User: What surface of the arginine repressor does this minibinder cover?

Target sequence: MSKAQPAGKDRRQQAILALVSRGSAHTQQDIAAALSRRGHRVTQATISRDIHELGLVRSGAGYRSTAALVRELVLSIEVVQPLAVIRTPPGTANLVARRIDEASLPGVAGTVAGDDTIIAVLRQPGASRSLKELLQSGD

Starting binder: SDRERRRRRLLRELKEAVARQRAEAAREPEDGDGDEEEREARRAQALWRAVKSIMRRHGYNPAFLRVQ

This is the structural model for those sequences.
């Protein structure tokens, strides 16, 4: 038997995600204020842990999910079995490649990244769909 | 642009490398079941080396973030 349901933590983290998705999480102070309005009194250390656990990164105007940022950085995916050639803006390929590696997709054997290009090796043709879903979700 | 031309050359060489590897694989004799996995691993390693070499020739500095 487990007690894996800290209901307050779940509600707190959902509030953070909602603020991020609306584009209103510019600073940790914004997050703290939004949490306070919902009855969550938390320390900056707790907010920092929540940001890390939720996969949020600071990008220019505020906090964004890594997945959303990667979607903006993938310019195209061209499949030349068993390779997928992924284009990114200059200097951003490593972020996208890290997203692929962290997802541990069973059909992706690995990646090699340059500054604006990623080559992924696919174990089978169907892996290209999983890769596209990861990188271009919202289709 | 220069980036587009570089990328086009890269893609052309990658397609040629894949075609060469397919031709070489078609000439290999097939053995028992366990040997096929080892042959696939050997082919995967050779492909990784070729991809890195091709990227370097086209002015990239490839990084290997994760295999598996």
């Amino acid at each position: 038997m487990s007690k894996a349901q800290p209901a307050g933590k779940d509600r707190r983290q959902q509030a953070i995600l909602a603020l991020v998705s609306r584009g209103s999480a510019h600073t940790q102070q914004d997050i703290a204020a939004a949490l306070s309005r919902r009855g969550h009194r938390v320390t900056q250390a707790t907010i920092s842990r929540d940001i890390h656990e939720l996969g949020l990164v600071r990008s220019g105007a505020g906090y964004r999910s890594t997945a959303a940022l990667v979607r903006e950085l993938v310019l195209s995916i061209e499949v030349v079995q068993p390779l997928a050639v992924i284009r990114t803006p200059p200097g951003t390929a490593n972020l996208v490649a890290r997203r692929i590696d962290e997802a541990s997709l069973p059909g992706v054997a690995g990646t090699v990244a340059g500054d604006d290009t990623i080559i992924a090796v696919l174990r089978q043709p169907g892996a290209s769909r999983s890769l596209k879903e990861l990188l271009q979700s919202g289709d | 642009s220069d980036r587009e031309r570089r990328r086009r050359r890269l893609l052309r060489e990658l397609k040629e490398a894949v075609a060469r590897q397919r031709a070489e694989a078609a000439r290999e004799p097939e053995d028992g079941d366990g040997d096929e996995e080892e042959r696939e691993a050997r082919r995967a390693q050779a492909l990784w080396r070729a991809v890195k070499s091709i990227m370097r020739r086209h002015g990239y500095n490839p990084a290997f973030l994760r295999v598996q």

Expert: It covers a largely nonpolar face of the target's strands, including V80, L83, V85, V112, I119 and V121, bordered by E78, R87 and the G114–D116 loop. Two binder helices lie across it, and a short binder strand pairs with the target near T111 and A113. Residues numbered up to 68 here are the binder's, and higher numbers are the target's. All structures and binding effects are computed, and only experiments could confirm them.

User: Binder Y60, in a loop, rests against target G114 and T117 and hydrogen-bonds to D116 and T117. What does Y60Q do?

Expert: It is predicted to be beneficial, and this design becomes the parent sequence. Q60 hydrogen-bonds to the D116 side chain and the backbone from D115 to T117. A flexible amide probably matches this polar turn better than a ring.

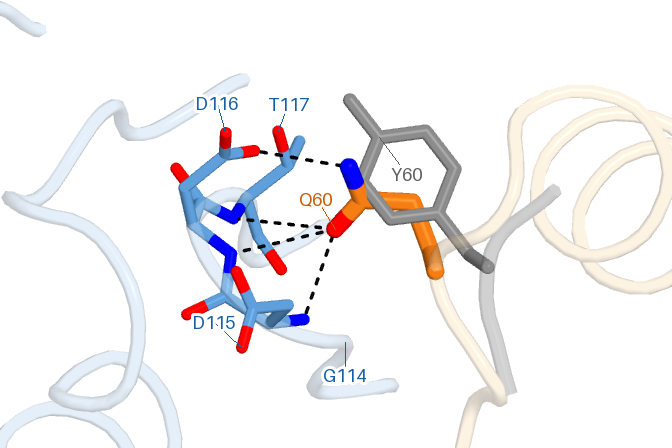
Y60Q beside target G114–T117, with the old side chain gray, the new one orange and target residues blue. Throughout, dashed lines are the polar contacts of just the one model drawn; the text goes by what most predictions agree on, which may be fewer bonds.

User: In the first helix, R7 pairs with target D116 and bonds to the T88 backbone, but lies against the like-charged R87. What about R7G?

Expert: The change is predicted to be neutral, so the parent sequence stays. Glycine only grazes R87. Arginine's attractions and repulsion may have roughly cancelled.

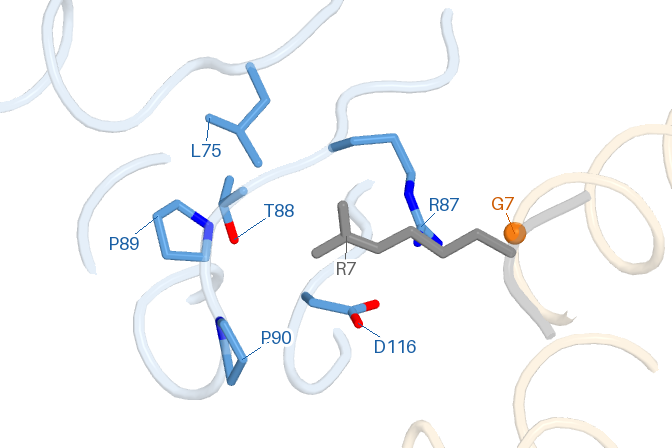
R7G near target R87, T88 and D116.

User: And E4Q/R22T/W48N/Q60S? E4 pairs with target R87, R22 bonds to the Q81 backbone, W48 covers G110–V112 and V121, and Q60 holds the D115 turn.

Expert: This combination is predicted to be strongly deleterious and is dropped. No reliable binding arrangement emerges. Losing the large ring at 48 or the amide at 60 could explain that, but the changes cannot be separated.

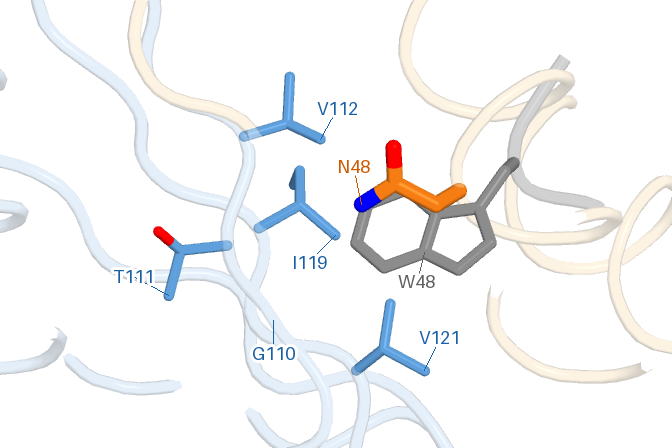
W48N with target G110–V112, I119 and V121.

User: What if R7, between target R87 and D116, keeps its charge through R7K?

Expert: The predicted effect is neutral, leaving the parent sequence in place. K7 reaches target S76 and E78 instead, while binder K15 loses its salt bridge to E78. One ion pair may simply replace another.

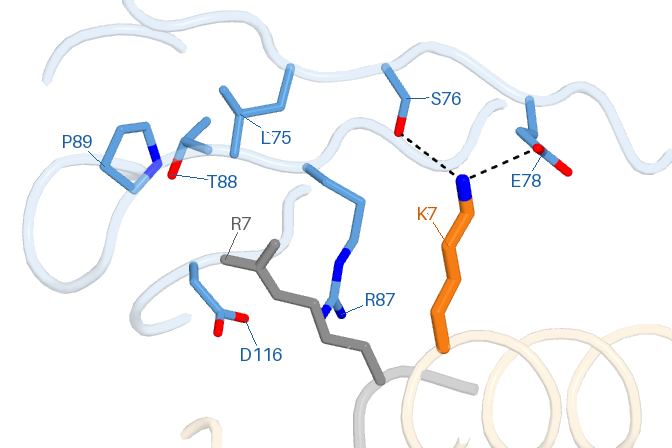
R7K among target S76, E78, R87 and D116.

User: Q60 hydrogen-bonds along target D115–T117. How does Q60H fare?

Expert: Histidine is predicted to be strongly deleterious and is not kept. It touches G114 and bonds to the D115 backbone, but the bonds to D116 and T117 disappear. A rigid ring apparently cannot reach the same partners.

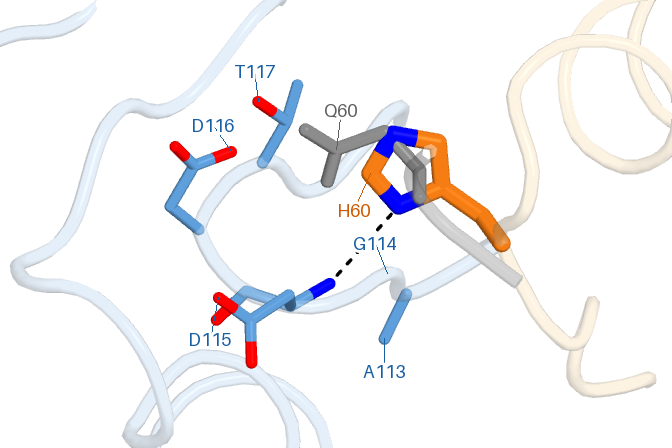
Q60H beside target G114–T117.

User: L10, in the first helix, touches target T117. What happens with L10F?

Expert: L10F is predicted to be beneficial and joins the parent sequence. The ring reaches I119 as well as T117, and binder Q60 gains a further bond to T117. Fuller coverage of the nonpolar face plausibly outweighs the salt bridges lost by binder R3 and E4.

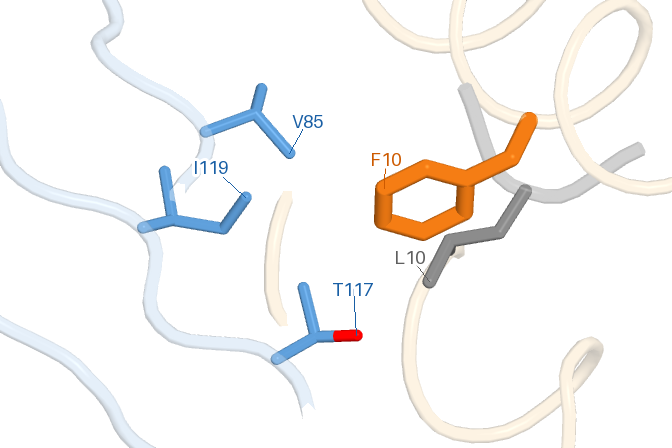
L10F with target V85, T117 and I119.

User: With F10 against target T117 and I119, what does F10W do?

Expert: It is predicted to be strongly deleterious, so F10 stays. Tryptophan touches the same residues, while Q60 loses its bond to the T117 side chain. The larger ring may crowd this spot, though the contacts hardly explain so large a drop.

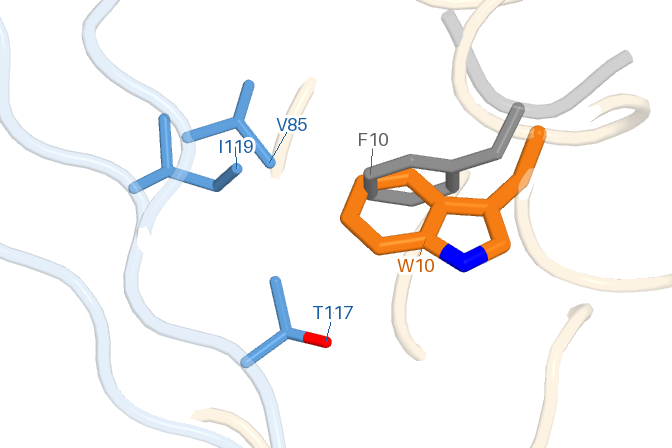
F10W with target V85, T117 and I119.

User: Its neighbor L11 rests on target V85. What about L11W?

Expert: This design is set aside, as the change is predicted to be deleterious. W11 spreads over E78, V80 and V85 and hydrogen-bonds to E78, but Q60 loses some contact with T117. The bulk may shift the binder at a cost elsewhere.

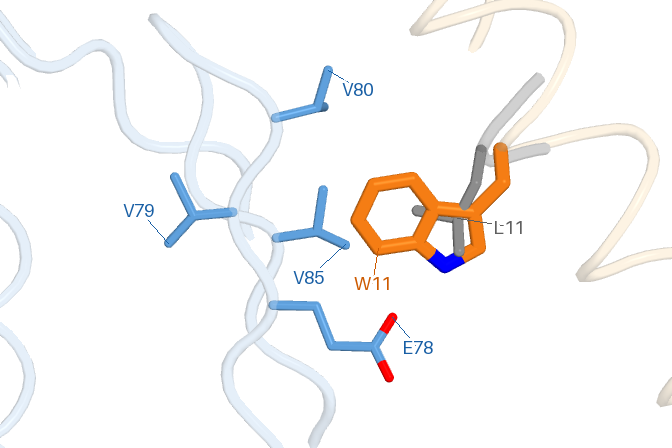
L11W near target E78, V80 and V85.

User: And L11F, replacing that same leucine on V85?

Expert: Phenylalanine is predicted to be neutral, and L11 remains. It also covers E78, V80 and V85, while Q60 keeps its contacts. The smaller ring seems to fit, but extra coverage here brings no evident gain.

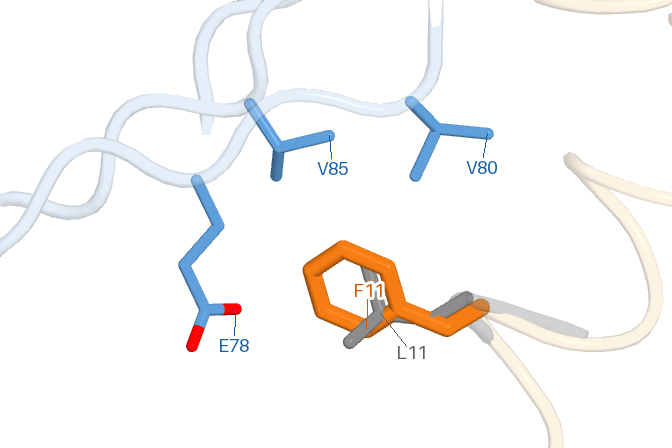
L11F near target E78, V80 and V85.

User: Consider R22Q/M55L/A63M/R66Q. R22 bonds to target Q81, M55 covers V112 and I119, A63 pairs with the A113 backbone, and R66 pairs with the T111 backbone and forms a salt bridge to D101.

Expert: Together they are predicted to be deleterious, and none is kept. The backbone pairing survives and L55 adds T117, but Q22 scarcely reaches Q81, Q66 lacks the salt bridge, and Q60 loosens from T117. Those polar losses may contribute, though no single change can be blamed.

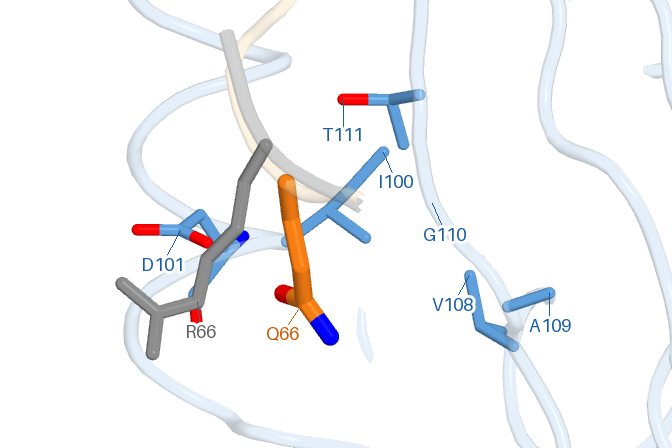
R66Q near target D101, G110 and T111.

User: F64, in the binder's strand, only brushes target T111 and V112. What does F64M give?

Expert: The change is predicted to be neutral and is not adopted. M64 settles against V112, and binder L65 gains a backbone bond to T111. This strand probably relies more on its backbone than on the side chain at 64.

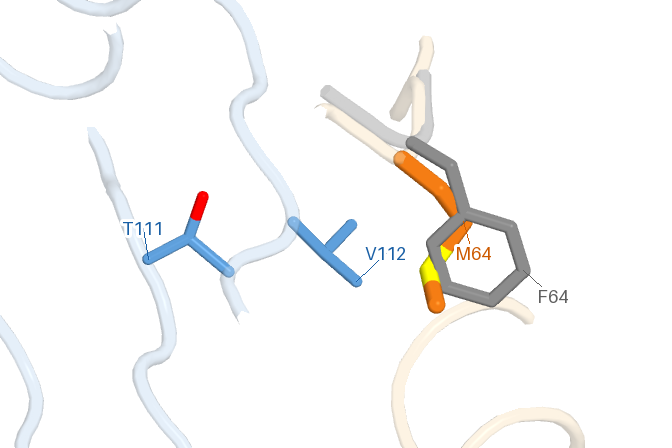
F64M beside target T111 and V112.

User: How about F10Y, adding a hydroxyl to the ring that sits on target T117 and I119?

Expert: That addition is predicted to be strongly deleterious, so the parent sequence keeps F10. Y10 loses I119, and Q60 loses bonds to D115 and T117. The hydroxyl probably suits this nonpolar spot poorly and, like tryptophan's bulk, may disturb the nearby loop.

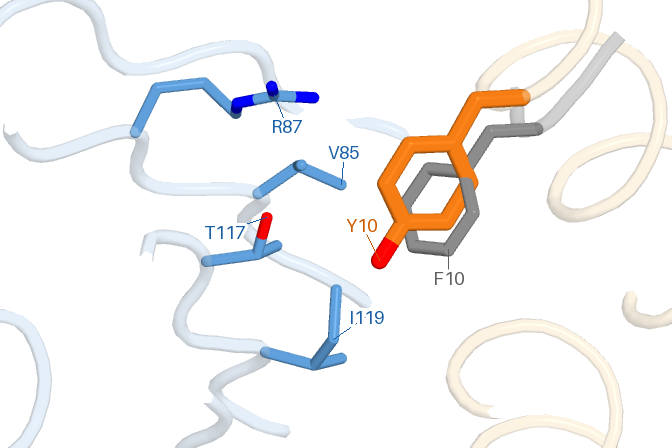
F10Y with target V85, R87, T117 and I119.

User: What about A44L/W48F/V51A/F64V? In the second helix, A44 has no lasting contact, W48 covers target G110–V112 and V121, and V51 touches L83 and I119. F64 brushes T111 and V112.

Expert: The set is predicted to be beneficial and forms the new parent sequence. L44 reaches A109, and F48 covers A109 along with tryptophan's former partners. A51 keeps I119, V64 remains marginal, and binder L47 now meets P82 and V121. Smaller side chains at 48 and 51 may let the helix seat better, but the credit belongs to the whole set.

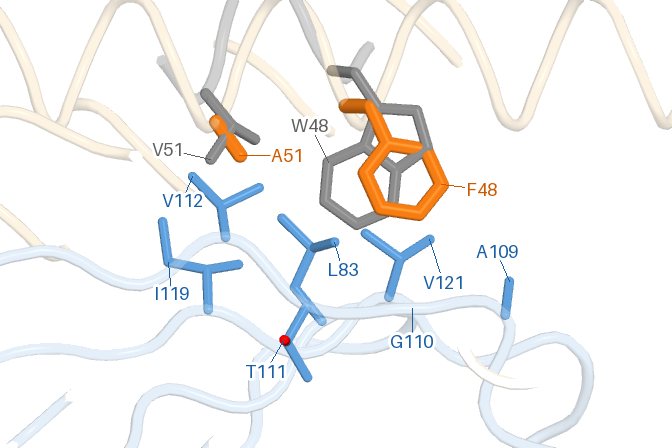
W48F and V51A with target L83, A109–V112, I119 and V121.

User: R22 still hydrogen-bonds to the backbone of target Q81. What does R22Q do alone?

Expert: By itself it is predicted to be neutral, and R22 stays. Q22 makes no persistent contact, which suggests that this peripheral bond contributes little.

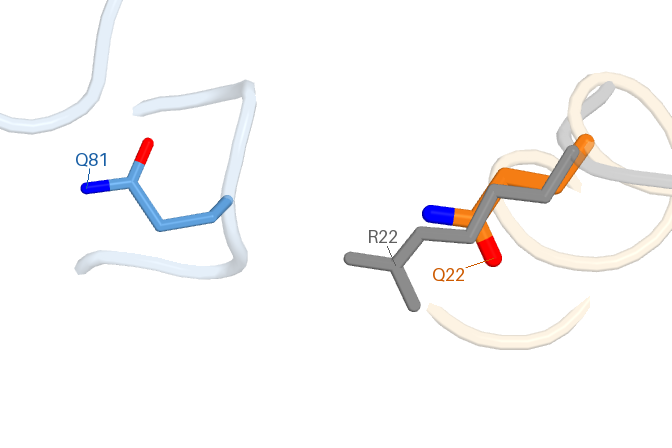
R22Q beside target Q81.

User: And R7D/L14M/R22E/Q60N? R7 now pairs with target E78, L14 covers V80 and L83, R22 bonds to Q81, and Q60 bonds along D115–T117.

Expert: The net effect is predicted to be neutral, so the parent sequence is unchanged. D7 pairs with R87, M14 adds V85, E22 has no stable partner, and N60 still bonds along the turn. Binder F48 loses V112, and A63 loses its pairing with A113. An amide at 60 seems to preserve the network, although gains and losses may be cancelling.

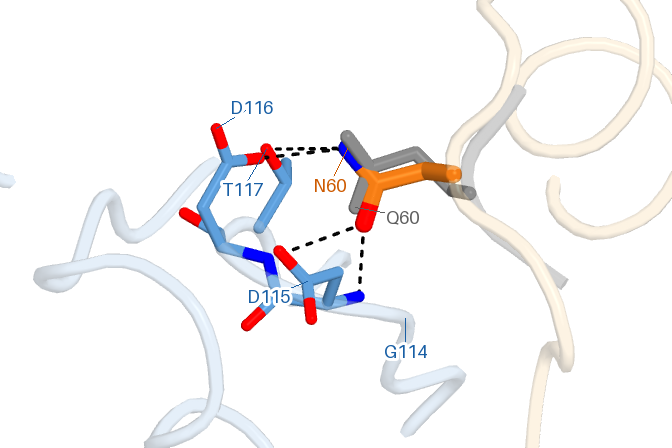
Q60N beside target G114–T117.

User: What happens with L47F/A51E/A63V/Q68N? L47 touches target P82 and V121, A51 touches I119, A63 pairs with A113, and Q68 skims S104 and L105.

Expert: These changes are predicted to be strongly deleterious and are discarded. V63 keeps its pairing and N68 bonds to A109 and R123, but F47 loses V121 and E51 lies against V112 and I119. Burying a charge on that nonpolar surface is a plausible cause, though it is not tested alone.

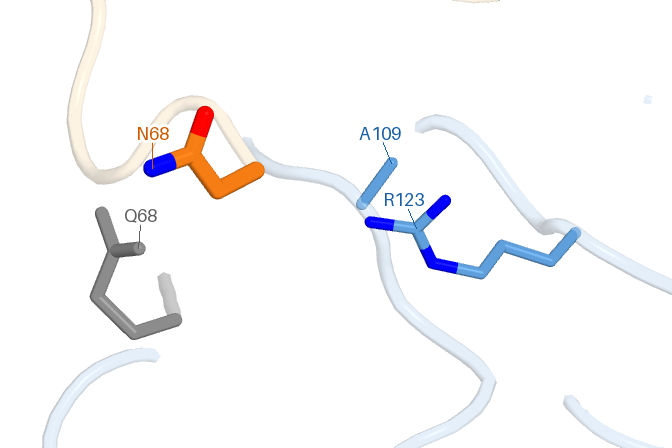
Q68N near target A109 and R123, with the old binder laid onto the new pose.

User: Which design comes out best overall?

Expert: The one carrying L10F/A44L/W48F/V51A/Y60Q/F64V. It is predicted to be much better than the starting binder, with a confidently modelled interface.

Final binder: SDRERRRRRFLRELKEAVARQRAEAAREPEDGDGDEEEREARRLQALFRAAKSIMRRHGQNPAVLRVQ

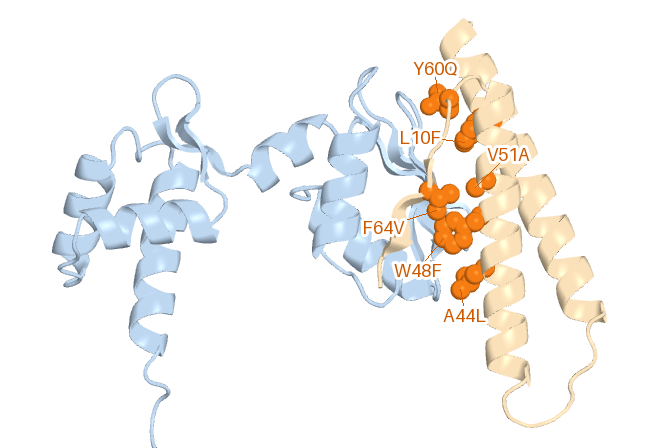
The whole final complex, with the target pale blue, the binder pale orange and side chains that differ from the start as orange spheres.

User: What does this target want from a binder?

Expert: The predictions favor a well-fitted nonpolar core. Binder F10 covers target V85, T117 and I119, and does better than leucine and far better than tryptophan or tyrosine. L14 and V18 cover the V80–L83 stretch, while L44, L47, F48, A51 and M55 spread over A109–V112, I119 and V121. The support for leucine at 44, phenylalanine at 48 and alanine at 51 comes only as a group.

At the edges, they favor an amide at 60, with glutamine best supported, to bond along target D115–T117, and a binder strand whose backbone pairs with T111 and A113. Positions 7, 22 and 64 appear tolerant. The predictions argue against histidine or tyrosine at 60, tryptophan at 11, anything bulkier than phenylalanine at 10 and, less certainly, a charge at 51 or a small polar side chain at 48.